Designing a nanobody against a molybdopterin-binding domain

A lone phenylalanine, on a strand near loops rich in charged residues, marks this site on an oxidoreductase molybdopterin-binding domain-containing protein from an unclassified Ammoniphilus. Every structure and binding outcome here comes from computer prediction, and none from an assay.

The target: MDWKLCITDPSQEKRIISLEDMERWKDASVPVEDVVPGKQAEAVYLKKIFEELNIPMKNFTQAKVEAEDGFSQQVDRENLETSFLVYKQKGELLTKGFPARLYVPSAPDCLNVKSVVLIELN

The starting nanobody: QVQLVESGGGLVQAGGSLRLSCAASGFTISTYDAYWYRQAPGKEREWVAAISWSGGITRYADSVKGRFTISRDNAKNTVYLQMNSLKPEDTAVYYCNVRNDGFDLDDLDYWGQGTQVTVSA

Numbering runs sequentially along each chain, without an antibody scheme. The binder's framework, CDR1 and CDR2 initially meet the target around D69, F71, D109 and L111, while CDR3 reaches toward target V36, R101 and K114. Each candidate is compared with its parent, the best design so far.

1. What follows from A to P at position 50 in CDR2, with D to E at position 104 in CDR3? The candidate ranks far worse and is dropped. Binder A50 rested against target F71, while binder D104 only grazed target R101. No reliable pose emerges, so we can only suspect that proline distorts the backbone beside F71.

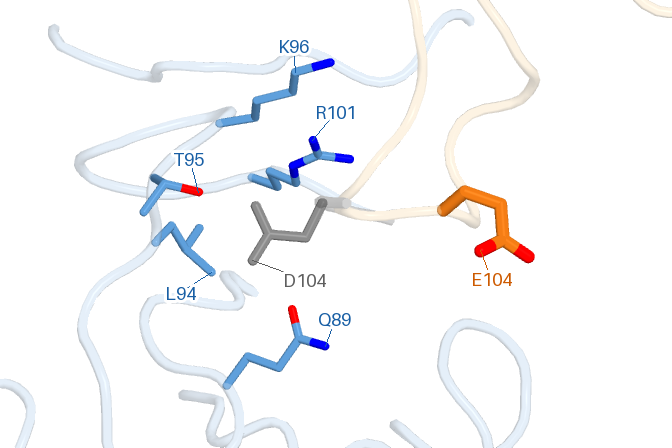
D to E at position 104, overlaid on the parent's pose near target K96 and R101, with the old side chain gray, the new orange and the target blue. Dashes in these pictures mark polar contacts in a single prediction; the text goes by what most predictions agree on, which may be fewer bonds.

2. What about Y to F at position 35 in CDR1? The modelled interface improves, and this becomes the parent. Both rings lie against target F71, so the contacts alone do not explain the gain. Plausibly, tyrosine's hydroxyl is costly to bury against a nonpolar neighbor.

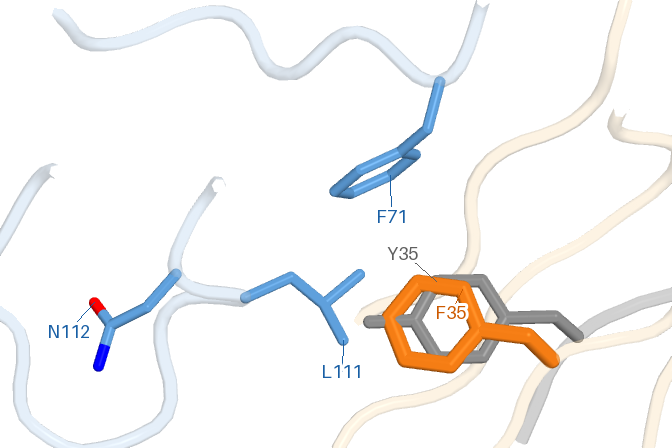
Y to F at position 35, with target F71, L111 and N112.

3. Suppose we combine D to S at position 33 in CDR1 and S to K at position 52 in CDR2? The pair is predicted to be very harmful and is discarded. Binder S33 nearly loses the packing aspartate had on target L111. Binder K52 trades serine's hydrogen bond to target D109 for bonds to that loop's backbone, while binder S54 and R59 lose theirs to target D109 and Q73. The long lysine may disturb a close fit.

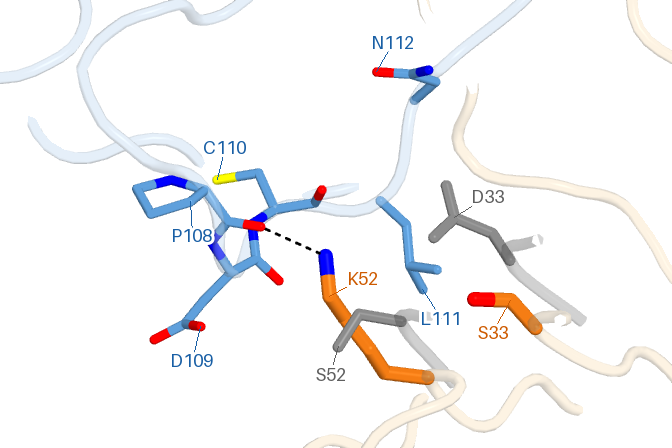
S to K at position 52 and D to S at position 33, beside target P108 through N112.

4. How do S to P at position 52 and R to Y at position 59, both in CDR2, fare? They rank worse, and the parent stays. Proline still touches target L111 but has no hydroxyl for target D109, which also loses its bond to binder S54. Tyrosine merely leans on target Q73, where arginine made a hydrogen bond. Either polar loss could be responsible.

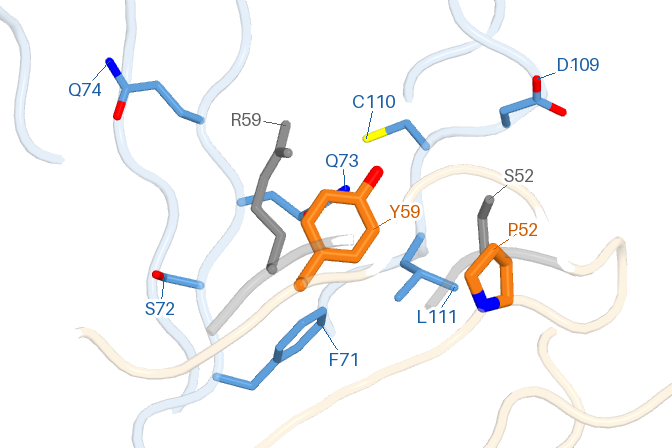
R to Y at position 59 and S to P at position 52, with target Q73, D109 and L111.

5. Does I to V at position 51 in CDR2 matter? It is predicted to be harmless but no help, and is not kept. Either side chain only brushes target L111, so one methyl group probably counts for little.

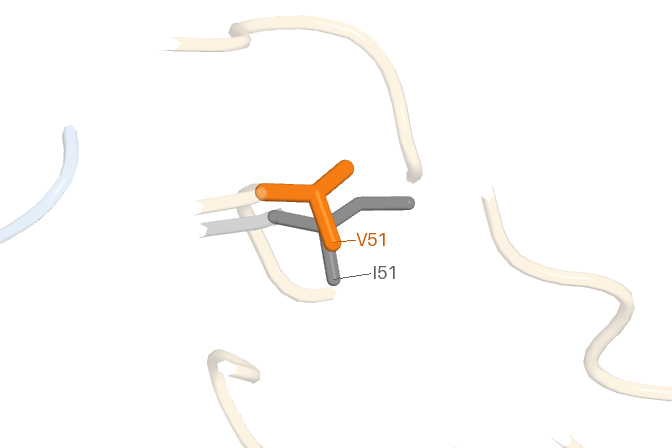
I to V at position 51, with no target residue near enough to draw.

6. What happens in CDR3 with D to F at position 107 and D to Y at position 109? The ranking is about level, so the parent remains. Binder F107 keeps the backbone hydrogen bond to target K96 and replaces salt bridges to target R101 and K114 with packing, which may compensate. Binder position 109 stays peripheral.

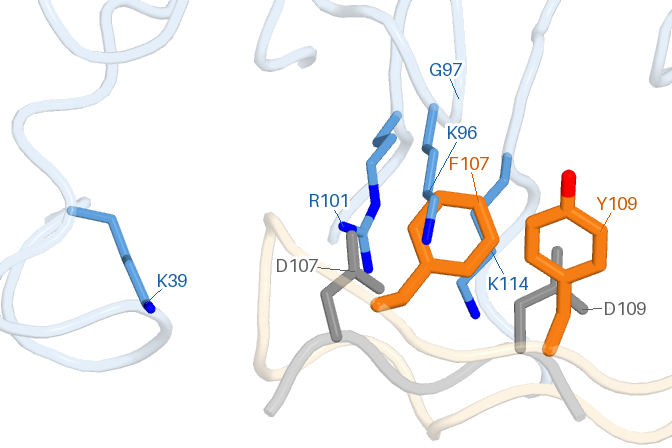
D to F at position 107 and D to Y at position 109, near target K96, R101 and K114.

7. And F to Y at position 35, with L to I at position 105 in CDR3? This is computed to be unfavorable and is set aside. Binder position 105 only skims target K39 before and after. Tyrosine still meets target F71, but since the second candidate isolated that exchange, the restored hydroxyl is the likelier cause.

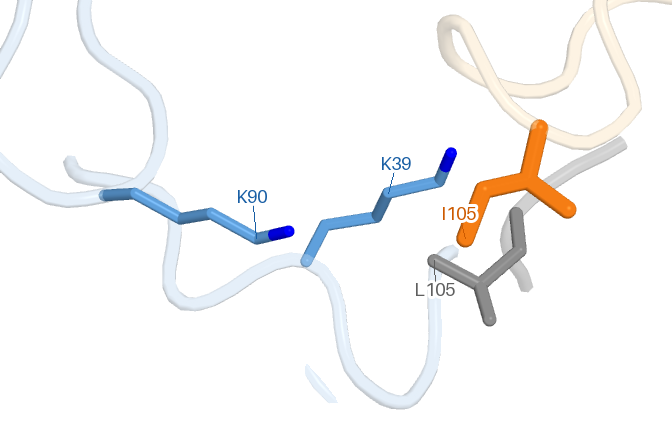
L to I at position 105, near target K39 and K90.

8. Where do S to V at position 54 in CDR2 and R to Y at position 99 in CDR3 take us? The modelled interface deteriorates sharply, and neither is kept. Binder S54 hydrogen-bonded to target D109, and binder R99 formed a salt bridge with target D69. Valine cannot replace that bond, nor tyrosine that charge, but without a dependable pose we cannot divide the blame.

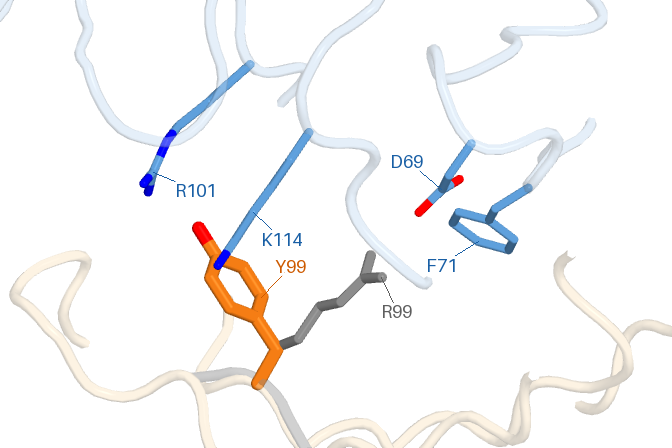
R to Y at position 99, overlaid on the parent's pose near target D69, F71 and K114.

9. How about F to A at position 35, with D to W at position 101 in CDR3? The candidate ranks far worse and is abandoned, with no trustworthy pose. Alanine removes the ring that met target F71, and tryptophan adds bulk where aspartate lay against target K114. Either a cavity or crowding could explain it.

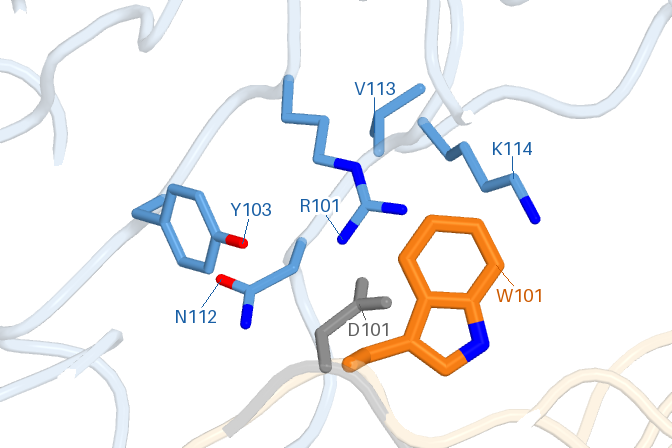
D to W at position 101, near target R101, Y103 and K114.

10. What comes of I to E at position 57 in CDR2 and L to E at position 105? The pair is computed to be favorable and gives the new parent. Isoleucine simply packed on target D109 and L111, whereas binder E57 packs on target C110 and L111 and hydrogen-bonds to target Q73 and the L111 backbone. Binder E105 makes no lasting contact. That points toward position 57, though neither mutation is tested alone.

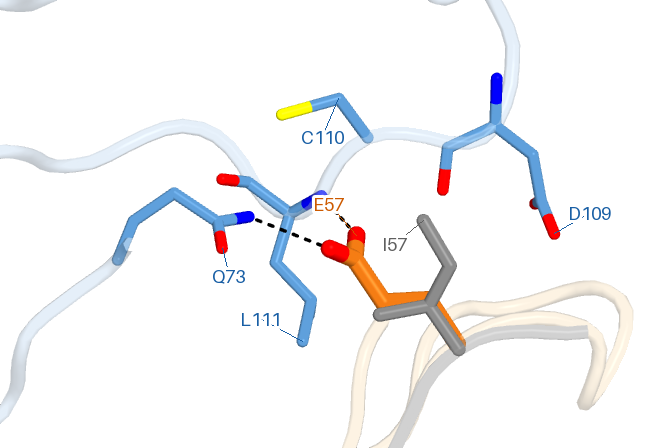
I to E at position 57, with target Q73, D109, C110 and L111.

11. What if we pair F to V at position 35 with R to H at position 59? The prediction is strongly unfavorable, and the parent stands. Valine no longer holds against target F71. Histidine keeps a hydrogen bond to target Q73 but loses arginine's reach to the target Q74 backbone, and binder E57 loses its hydrogen bonds too. The shorter side chains seem to loosen this whole patch.

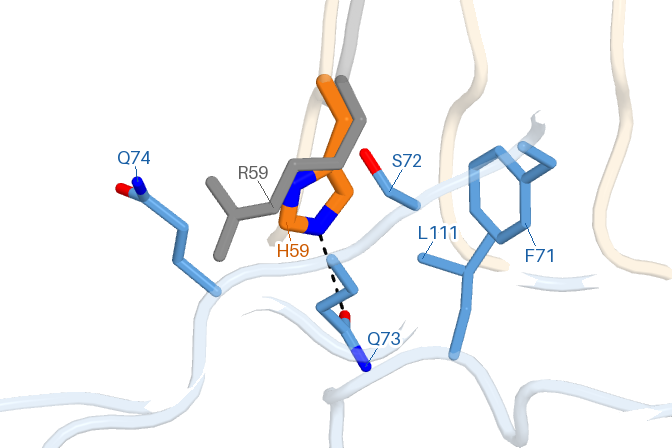
R to H at position 59, with target Q73, Q74 and L111.

12. What does F to Y at position 35 do alongside D to N at position 101? It ranks worse and is not retained. Tyrosine still contacts target F71, asparagine loses aspartate's hydrogen bond to target N112, and binder F103 slips from target Q89, L94 and R101. This fits a preference for phenylalanine at 35, although both mutations may contribute.

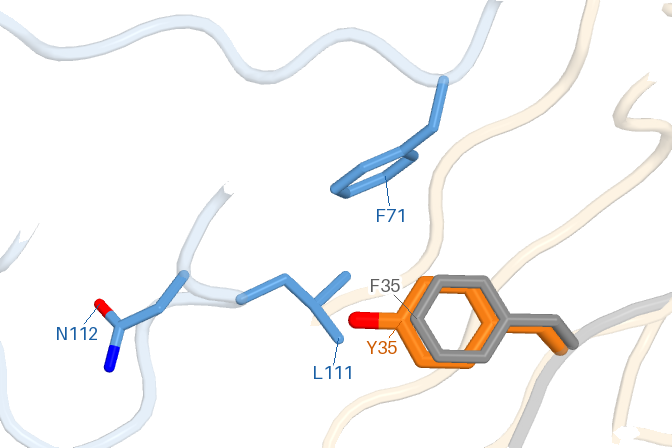
F to Y at position 35, beside target F71, L111 and N112.

13. And D to E at position 33, with N to G at position 100 in CDR3? The modelled interface deteriorates, so both are dropped. Binder E33 keeps the packing on target L111 and adds a hydrogen bond to the target N112 backbone. The backbone bond from binder position 100 moves from target K114 to R101. The contacts give no clear reason, though glycine may make the loop too flexible.

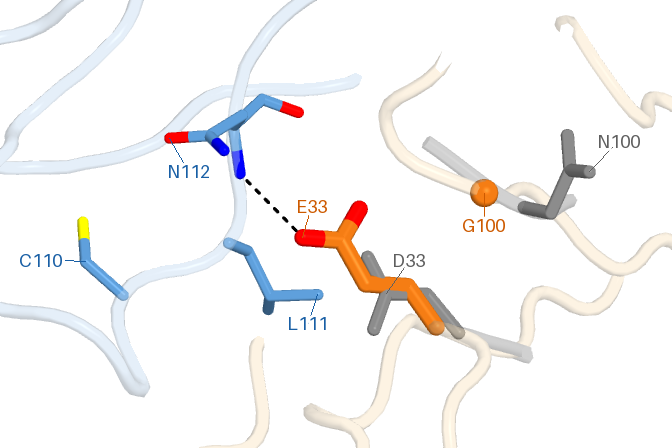
D to E at position 33 and N to G at position 100, with target C110, L111 and N112.

14. How does CDR3 take F to W at position 103 and D to N at position 107? Together they are predicted to be helpful, and become the parent. Like phenylalanine, binder W103 packs among target V36, V86, Q89, L94 and R101, but it adds target P37 and hydrogen bonds to target Y103 and the V35 backbone. Binder N107 keeps hold of target K96, exchanging its salt bridges for a hydrogen bond to target K114. The larger ring may fill the pocket better, though the credit is shared.

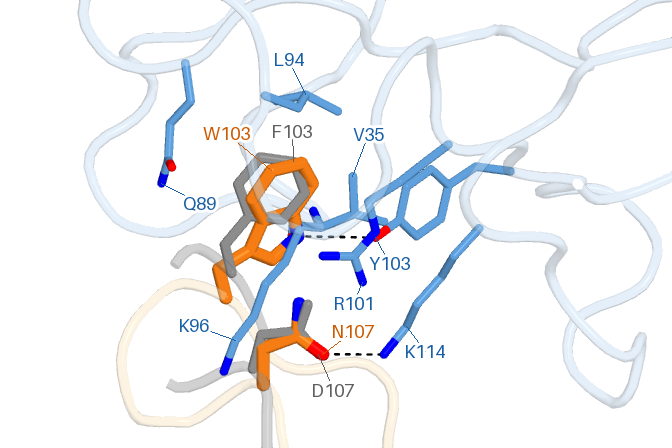
F to W at position 103 and D to N at position 107, with target V35, K96, Y103 and K114.

15. What results from E to I at position 57 and W to F at position 103? The candidate ranks far worse and is discarded. Binder I57 just packs on target D109, without glutamate's bonds to target Q73 and L111. Binder F103 stays in the pocket but loses tryptophan's hydrogen bonds. This supports the value of E57 and W103 together, without separating them.

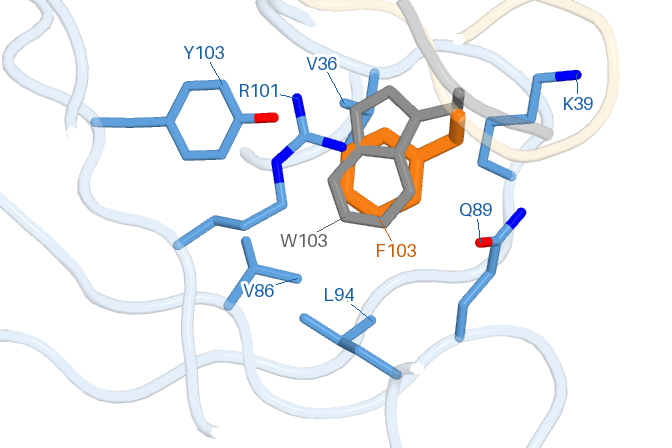
W to F at position 103, among target V36, V86, L94 and Y103.

The best design is candidate 14, which carries F35, E57, W103, E105 and N107 and ranks far better than the start, with a confidently predicted interface: QVQLVESGGGLVQAGGSLRLSCAASGFTISTYDAFWYRQAPGKEREWVAAISWSGGETRYADSVKGRFTISRDNAKNTVYLQMNSLKPEDTAVYYCNVRNDGWDEDNLDYWGQGTQVTVSA

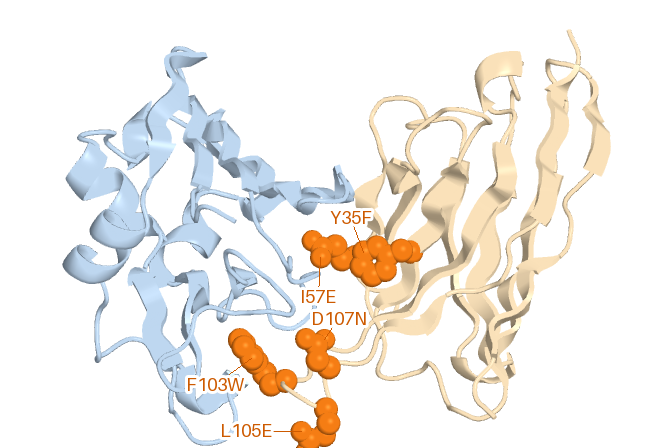
The final complex, with the target pale blue, the binder pale orange and the changed side chains as orange spheres.

What, then, does this target want? The predictions favor a plain aromatic ring at binder position 35 against target F71, supported by binder W47 and A50. They favor small hydroxyl side chains at 52 and 54 for target D109, glutamate at 57 and arginine at 59 for target Q73, and arginine at 99 for target D69. In CDR3 they favor aspartate at 101 and tryptophan at 103, the latter in the pocket between target V36 and Y103. Binder positions 51, 107 and 109 appear more tolerant.

They disfavor tyrosine at 35 and, on the less certain evidence of paired mutations, small side chains there, proline at 50 or 52, lysine at 52, glycine at 100, and any loss of the polar partners for target D69 and D109.